# A nanobody against a DUF433 protein

The target is a DUF433 domain-containing protein from the Bacteroidota/Chlorobiota group. The binder is a 124-residue nanobody, numbered sequentially rather than by an antibody scheme.

Target sequence: MINDYIEVNPRKLGGTPVFRETRIPVYVLFDYLEEGYTVEAFLDQYDIDPDLVYGFMRALRGTFVTEEEIQA

Starting design: QVQLVESGGGLVQAGGSLKVSCAASGRDSDRYILAWFRQAPGKEREFVSGITLVGRAHYADSVKGRFTISRDNTKNTVSLQMDSLKPEDTAVYYCAAGRPPGPYLDDLSDVDYWGQGTQVTVSS

Modelled complex:
Amino acid sequence: MINDYIEVNPRKLGGTPVFRETRIPVYVLFDYLEEGYTVEAFLDQYDIDPDLVYGFMRALRGTFVTEEEIQA
Amino acid sequence: QVQLVESGGGLVQAGGSLKVSCAASGRDSDRYILAWFRQAPGKEREFVSGITLVGRAHYADSVKGRFTISRDNTKNTVSLQMDSLKPEDTAVYYCAAGRPPGPYLDDLSDVDYWGQGTQVTVSS
Repeated sequence: MINDYIEVNPRKLGGTPVFRETRIPVYVLFDYLEEGYTVEAFLDQYDIDPDLVYGFMRALRGTFVTEEEIQA
Repeated sequence: QVQLVESGGGLVQAGGSLKVSCAASGRDSDRYILAWFRQAPGKEREFVSGITLVGRAHYADSVKGRFTISRDNTKNTVSLQMDSLKPEDTAVYYCAAGRPPGPYLDDLSDVDYWGQGTQVTVSS
């Protein structure tokens, strides 16, 4: 689920969660969003597979969706 | 496609200040992270400072507290204010543009475009 898109490795940025196969901290995505930029603007700045970022966002959304809402 | 033009270099006494600037132009030039590197005679080109589109700055340890990077997103320019300059800061300063697989553009292998450089000379 979320762990399919991110990793924690003590040898990468002191264990800060990063997108898999990169050294890009997950929090950097949110830096862009907090400043009003789109996910596309973030993706344009970095060498990263877009499917990692969109997959992460879908998995994160899923943690907040209840079984009742899914069945609706 | 991206052109980087540095300006503002010159001769300055130790302890003095200087500001260098870089204008990025060309197709899709706003899609790149910008950074400053430098190369002193007989040395390898090294990272100095970088800044993201959202304004997060990163500095090499040797310049922290003395140099300040800033970015004007409307003009797609980056500037480096250099204070408390030392003779060891003498180098050609290069503007760099890239799309790194890490939080900052701090590795030579991730640079896609280089400027021609501007000379900074700090006299004792």

Initially, the binder's CDR1 lies against target D44, Q45 and Y46. CDR2 covers target D31, Y32, E35 and Y37, and framework N73 hydrogen-bonds to that last tyrosine. CDR3 runs along target D44 to D47 and reaches R23 and P25.

Every structure and outcome here is a computed prediction, not a laboratory measurement. Each step edits the working design, the best so far, and edits always name binder residues.

## CDR3 and the reach to target D31

Problem 1. In CDR3, G102 grazes target R23, I24 and Y46, while P103 rests on R23 and P25. Could you tell me whether G102→L with P103→E improves predicted affinity?

Solution. No, predicted affinity drops sharply, and no reliable pose emerges. Added bulk or charge may disrupt the turn, but the edits cannot be judged separately.

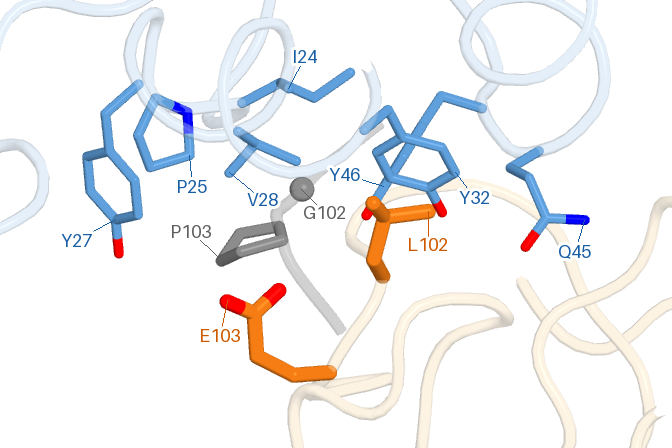
G102→L and P103→E overlaid on the earlier pose near target I24, P25 and Y46, with old side chains gray, new ones orange and target residues blue. Throughout, dashed lines are the polar contacts of just the one model drawn; a bond that most other predictions lack is treated as absent in the text.

Problem 2. CDR2's R56 forms a salt bridge with target D31. CDR3's R99 lies against target Q45 and Y46 and hydrogen-bonds to the backbone of D44 and D47. Is the R56→K, R99→P variant a stronger or weaker predicted binder?

Solution. Weaker in the prediction, with an uncertain pose. Lysine keeps the charge, whereas proline has neither arginine's reach nor a backbone NH, making it the likelier culprit.

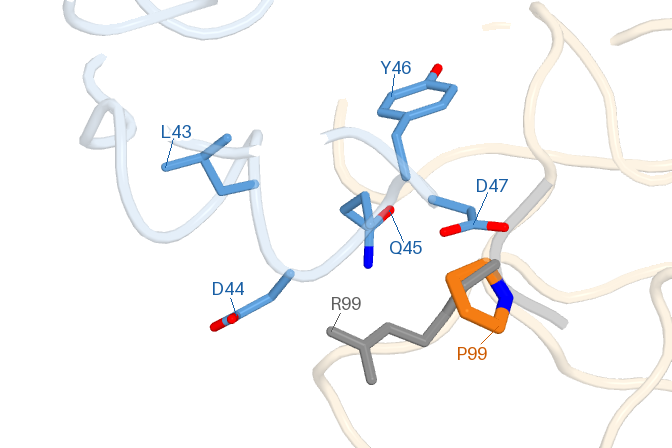
R99→P beside target L43 to D47.

Problem 3. Now R99→L alone replaces the arginine lying along target D44 to D47. Is this variant a weaker or stronger predicted partner?

Solution. Much weaker, it appears, and the model cannot place it reliably. Leucine's side chain donates no hydrogen bonds, so hydrophobic contact alone probably falls short here.

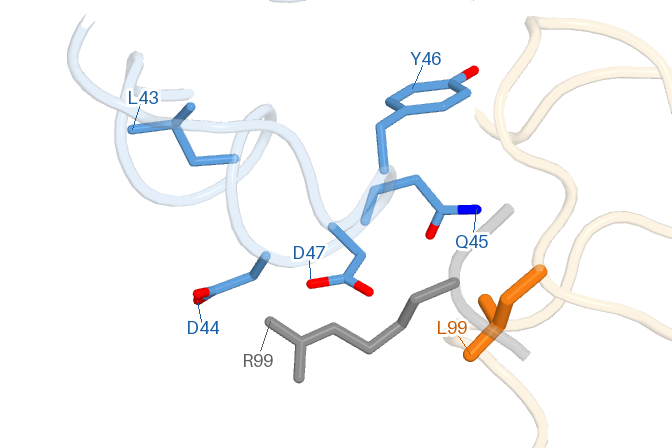
R99→L beside target L43 to D47.

Problem 4. R56→N replaces target D31's salt-bridge partner, and G102→S enlarges the residue brushing target R23, I24 and Y46. Does predicted affinity improve?

Solution. No, it is predicted to fall steeply. Without a dependable pose, contacts cannot explain the loss or assign it to either edit.

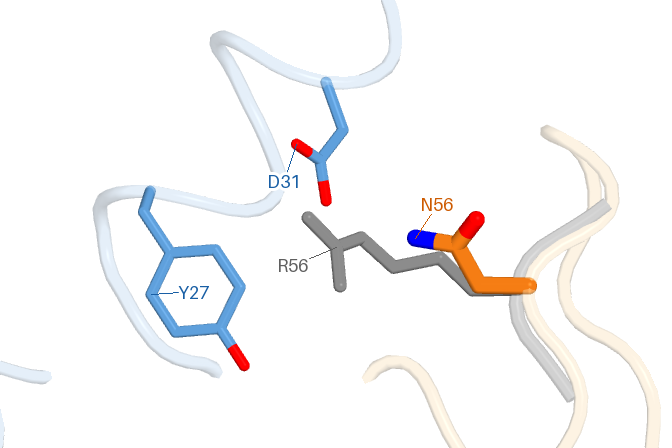
R56→N overlaid on the earlier pose near target Y27 and D31.

## Around target D44 to D47

Problem 5. CDR1's I33 sits against target Q45 and Y46. Is the I33→T variant a stronger or weaker predicted binder?

Solution. Weaker, by the model, and its placement is unclear. Smaller, more polar threonine probably covers the tyrosine ring less well.

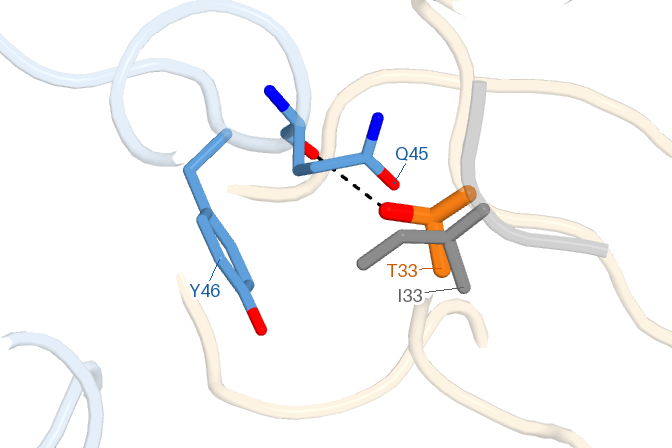
I33→T beside target Q45 and Y46.

Problem 6. CDR1's R31 lies against target D44, forms a salt bridge with it, and bonds through backbone to Q45. Does R31→N make a weaker or stronger predicted partner?

Solution. Far weaker, it appears, with no settled pose. Short, neutral asparagine cannot form the salt bridge, which may be an important anchor.

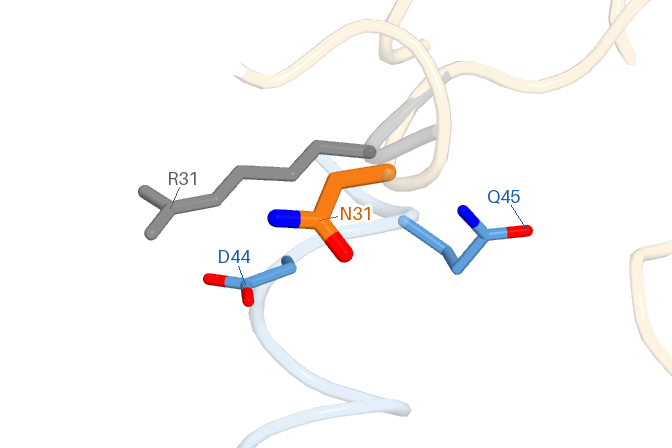
R31→N overlaid on the earlier pose near target D44 and Q45.

Problem 7. CDR3's P100 rests on target Y46 and shares a backbone hydrogen bond with D47. Does P100→I improve predicted affinity?

Solution. No, modelled affinity drops and the pose becomes doubtful. Isoleucine is also hydrophobic, so proline's contribution may be holding the backbone in shape.

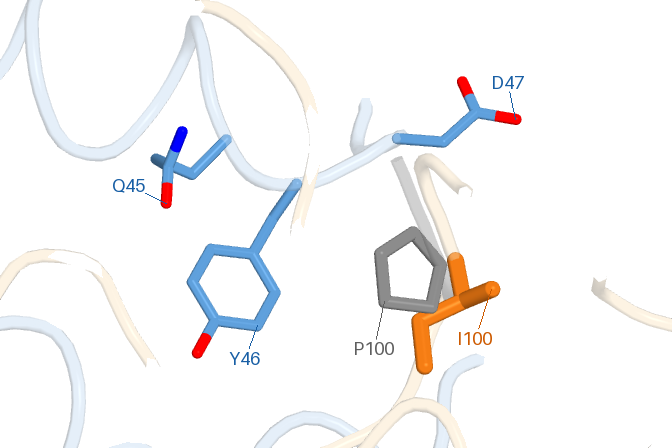
P100→I beside target Q45, Y46 and D47.

Problem 8. I33→M changes the residue against target Q45 and Y46, and G102→S the one skimming R23, I24 and Y46. Is this variant a stronger or weaker predicted binder?

Solution. Stronger in the prediction, and both edits enter the working design. M33 packs against target Y46 alone, while S102's contacts stay slight. Binder D30 gains a backbone hydrogen bond to target Q45 as binder L53 loses one. Flexible methionine may let CDR1 settle better, though neither edit is isolated.

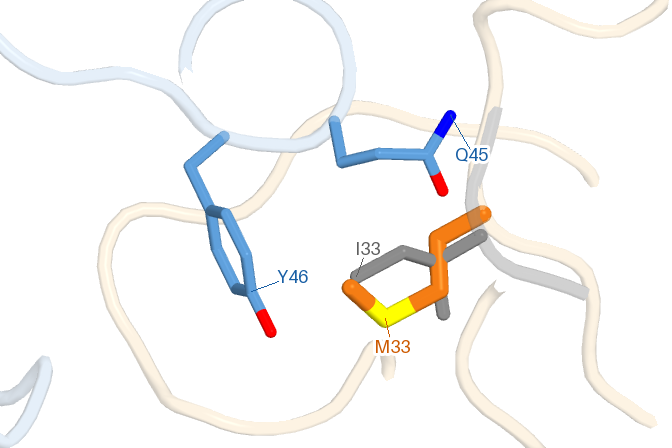
I33→M beside target Q45 and Y46.

## The CDR3 turn and the neighboring loops

Problem 9. P101 bonds backbone to backbone with target R23 and leans on D47, and S102 lightly touches R23, I24 and Y46. Does P101→I with S102→P make a weaker or stronger predicted partner?

Solution. Much weaker, it appears, and no trustworthy pose results. Shifting a proline one place along plausibly bends the turn away from target R23.

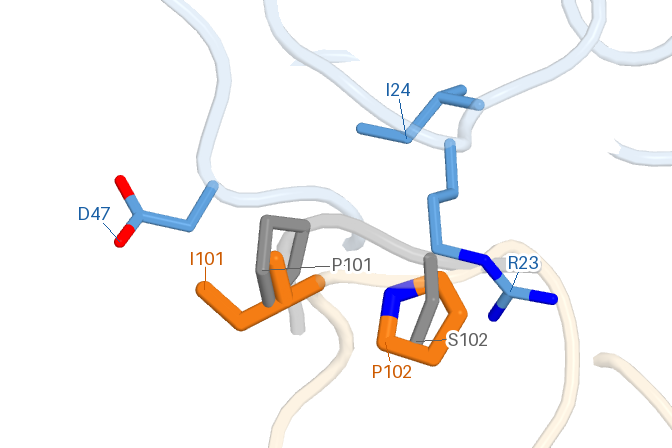
P101→I and S102→P near target R23, I24 and D47.

Problem 10. R31→Y replaces the arginine paired with target D44, and S102→M lengthens the residue grazing R23, I24 and Y46. Does predicted affinity improve?

Solution. No, it falls heavily in the model. Y31 still contacts target D44 and gains a backbone bond to Q45, but the salt bridge disappears. M102 adds no packing, and binder P103 loses target R23. Together with step 6, this suggests the charge at 31 matters, although methionine may share the blame.

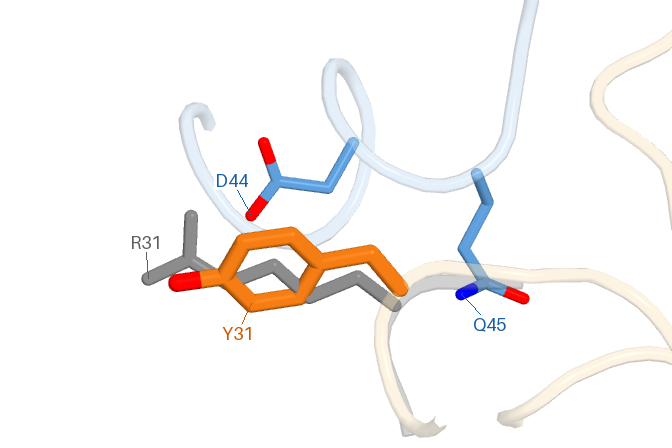
R31→Y beside target D44 and Q45.

Problem 11. P103 sits on target R23 and P25 and makes a backbone hydrogen bond to Y46. Is the P103→A variant a stronger or weaker predicted binder?

Solution. Stronger, the model says, and alanine is carried forward. It keeps target P25 and the Y46 bond but gives up R23. Contacts do not explain the gain; perhaps a small residue without proline's ring lets the turn relax.

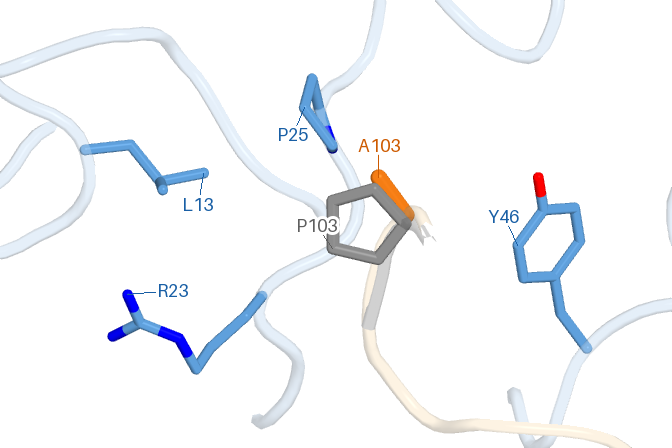
P103→A near target L13, R23, P25 and Y46.

Problem 12. In CDR2, V54 nestles among target D31, Y32, E35 and Y37, while R56 lies against D31 in a salt bridge. Does V54→P with R56→N make a weaker or stronger predicted partner?

Solution. Stronger, it appears, and both join the working design. P54 keeps all four neighbors, and N56 hydrogen-bonds to target D31. Proline may stiffen the loop, but the credit cannot be divided. R56→N and G102→S, unfavorable together in step 4, now coexist, so their surroundings seem to matter.

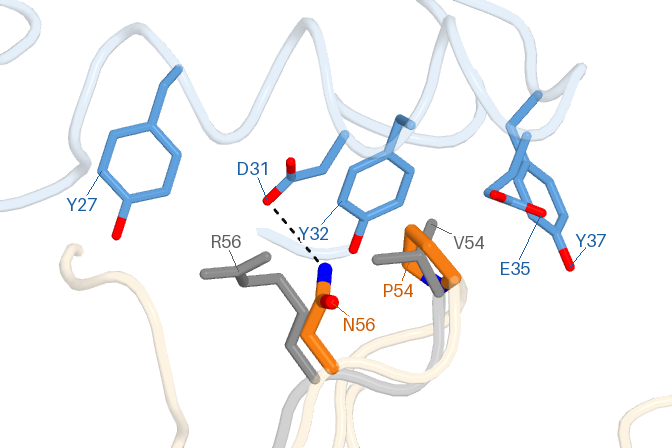
V54→P and R56→N near target D31, Y32, E35 and Y37.

## Around target Q45 and R23

Problem 13. CDR3's G98 makes only glancing contact with target Q45. Does G98→P improve predicted affinity?

Solution. No, predicted affinity plunges and the pose is unresolved. With so little contact to lose, the likely cause is backbone shape: glycine allows angles that proline forbids.

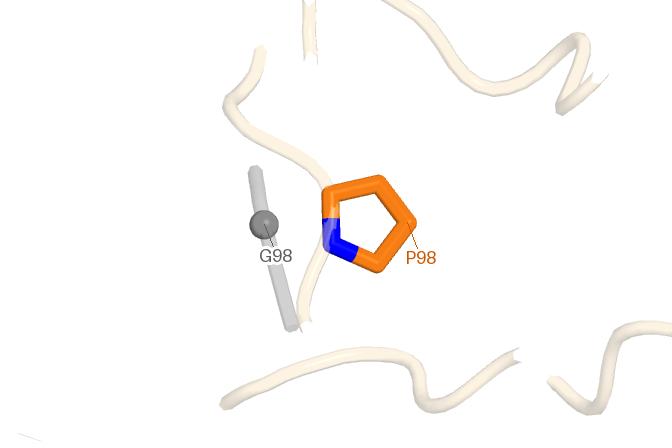
G98→P overlaid on the earlier pose, with no target residue close enough to draw.

Problem 14. G98 skims target Q45, and S102 now lies against R23. Is the G98→S, S102→D variant a stronger or weaker predicted binder?

Solution. Weaker as modelled, even though D102 forms a salt bridge with target R23. S98 still only brushes Q45, and binder P101 loses target D47. A shift in the loop may outweigh the new charge pair.

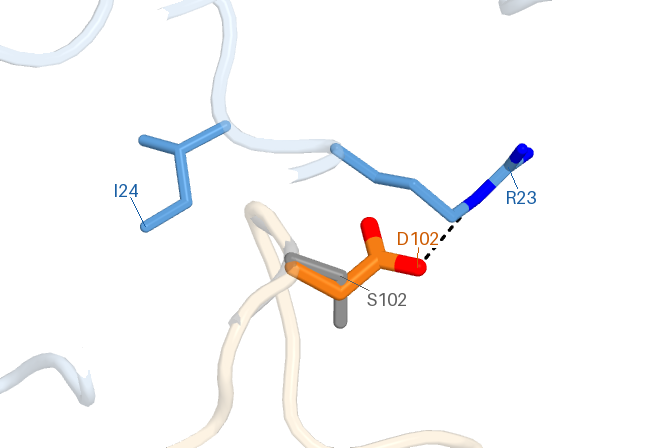
S102→D beside target R23 and I24.

Problem 15. R99 now hydrogen-bonds to the backbone of target L43, D44 and D47 while covering Q45 and Y46. Does R99→Y make a weaker or stronger predicted partner?

Solution. Weaker, it appears. Tyrosine packs against target D44, Q45 and Y46 but makes none of those bonds, and binder D30 loses its bond to Q45. As with leucine, packing seems a poor substitute for arginine's hydrogen bonding.

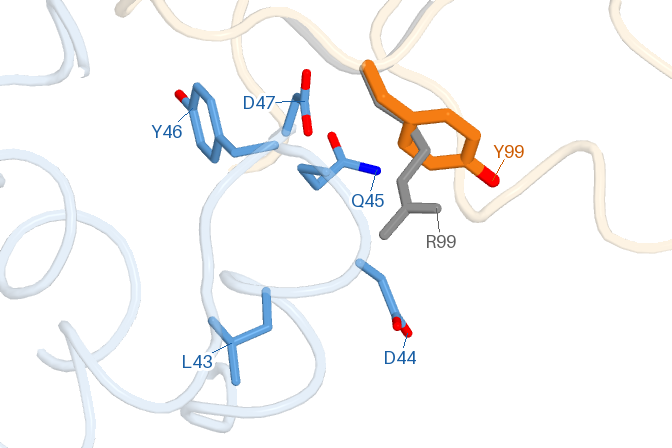
R99→Y beside target L43 to D47.

Problem 16. CDR1's D30 makes a backbone hydrogen bond to target Q45. Does D30→Y improve predicted affinity?

Solution. No, predicted affinity is about steady, and the working design keeps aspartate. Y30 makes the same bond, which probably depends little on the side chain.

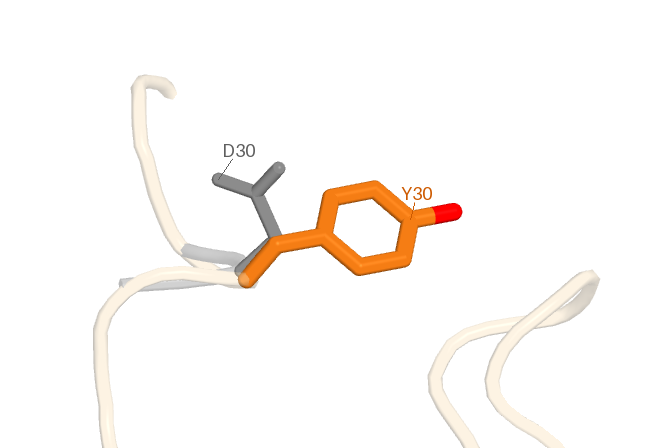
D30→Y, with no target residue close enough to draw.

Problem 17. CDR2's L53 packs among target Y32, Y37 and Q45, with a backbone bond to Y37, and S102 rests on R23. Is the L53→I, S102→Y variant a stronger or weaker predicted binder?

Solution. Far weaker in the prediction. I53 keeps its neighbors but loses the bond, and binder P54 slips off target Y37. Y102 still touches only R23, while binder M33 gains a backbone bond to target Q45. Isoleucine's branching near the backbone may displace CDR2, or tyrosine may crowd CDR3.

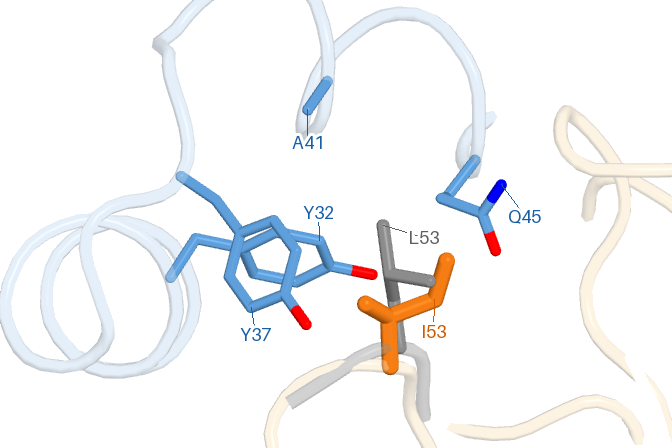
L53→I among target Y32, Y37, A41 and Q45.

Problem 18. G98 brushes target Q45, and A103 makes a backbone bond to Y46. Does G98→S with A103→V make a weaker or stronger predicted partner?

Solution. Much weaker, it appears. V103 keeps the bond and adds packing against target P25 and V28, while S98 gains nothing. Binder P101 loses target D47, as in step 14, hinting that the shared G98→S distorts the loop. Valine's bulk may also contribute.

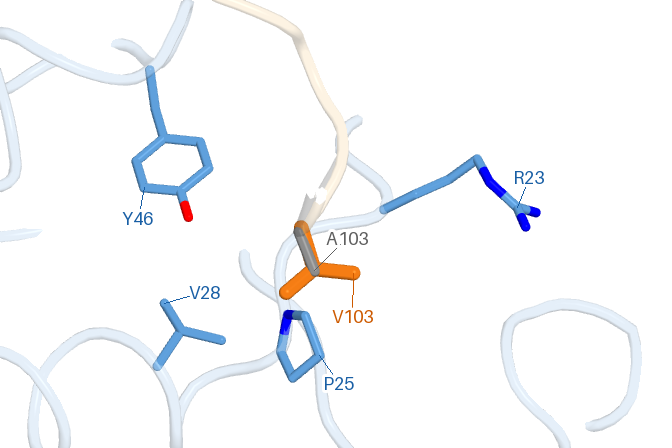
A103→V near target R23, P25, V28 and Y46.

## What this target wants

The best design comes from step 12 and carries I33→M, V54→P, R56→N, G102→S and P103→A. It is predicted to bind far better than the start, with a confidently modelled interface.

Final design: QVQLVESGGGLVQAGGSLKVSCAASGRDSDRYMLAWFRQAPGKEREFVSGITLPGNAHYADSVKGRFTISRDNTKNTVSLQMDSLKPEDTAVYYCAAGRPPSAYLDDLSDVDYWGQGTQVTVSS

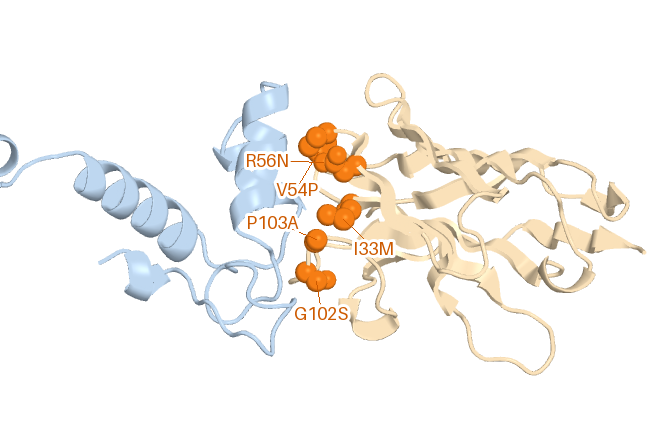
The final complex, with the target pale blue, the binder pale orange and side chains that differ from the start as orange spheres.

The predictions favor two binder arginines: R31 to pair with target D44, and R99 to hydrogen-bond along the target backbone from L43 to D47. Target Y46 suits hydrophobic cover from binder M33 and P100. On the target's D31 to Y37 face, they favor binder L53 and compact P54 for packing, with N56 and N73 supplying hydrogen bonds.

In CDR3, the predictions favor glycine at 98, prolines at 100 and 101, and small residues at 102 and 103, while CDR1's position 30 looks tolerant. They argue against replacing either anchoring arginine, putting a small polar residue at 33, or adding bulk or negative charge to the CDR3 turn, although that last warning rests on paired edits. Here, keeping the loops' shape appears to matter more than adding contacts.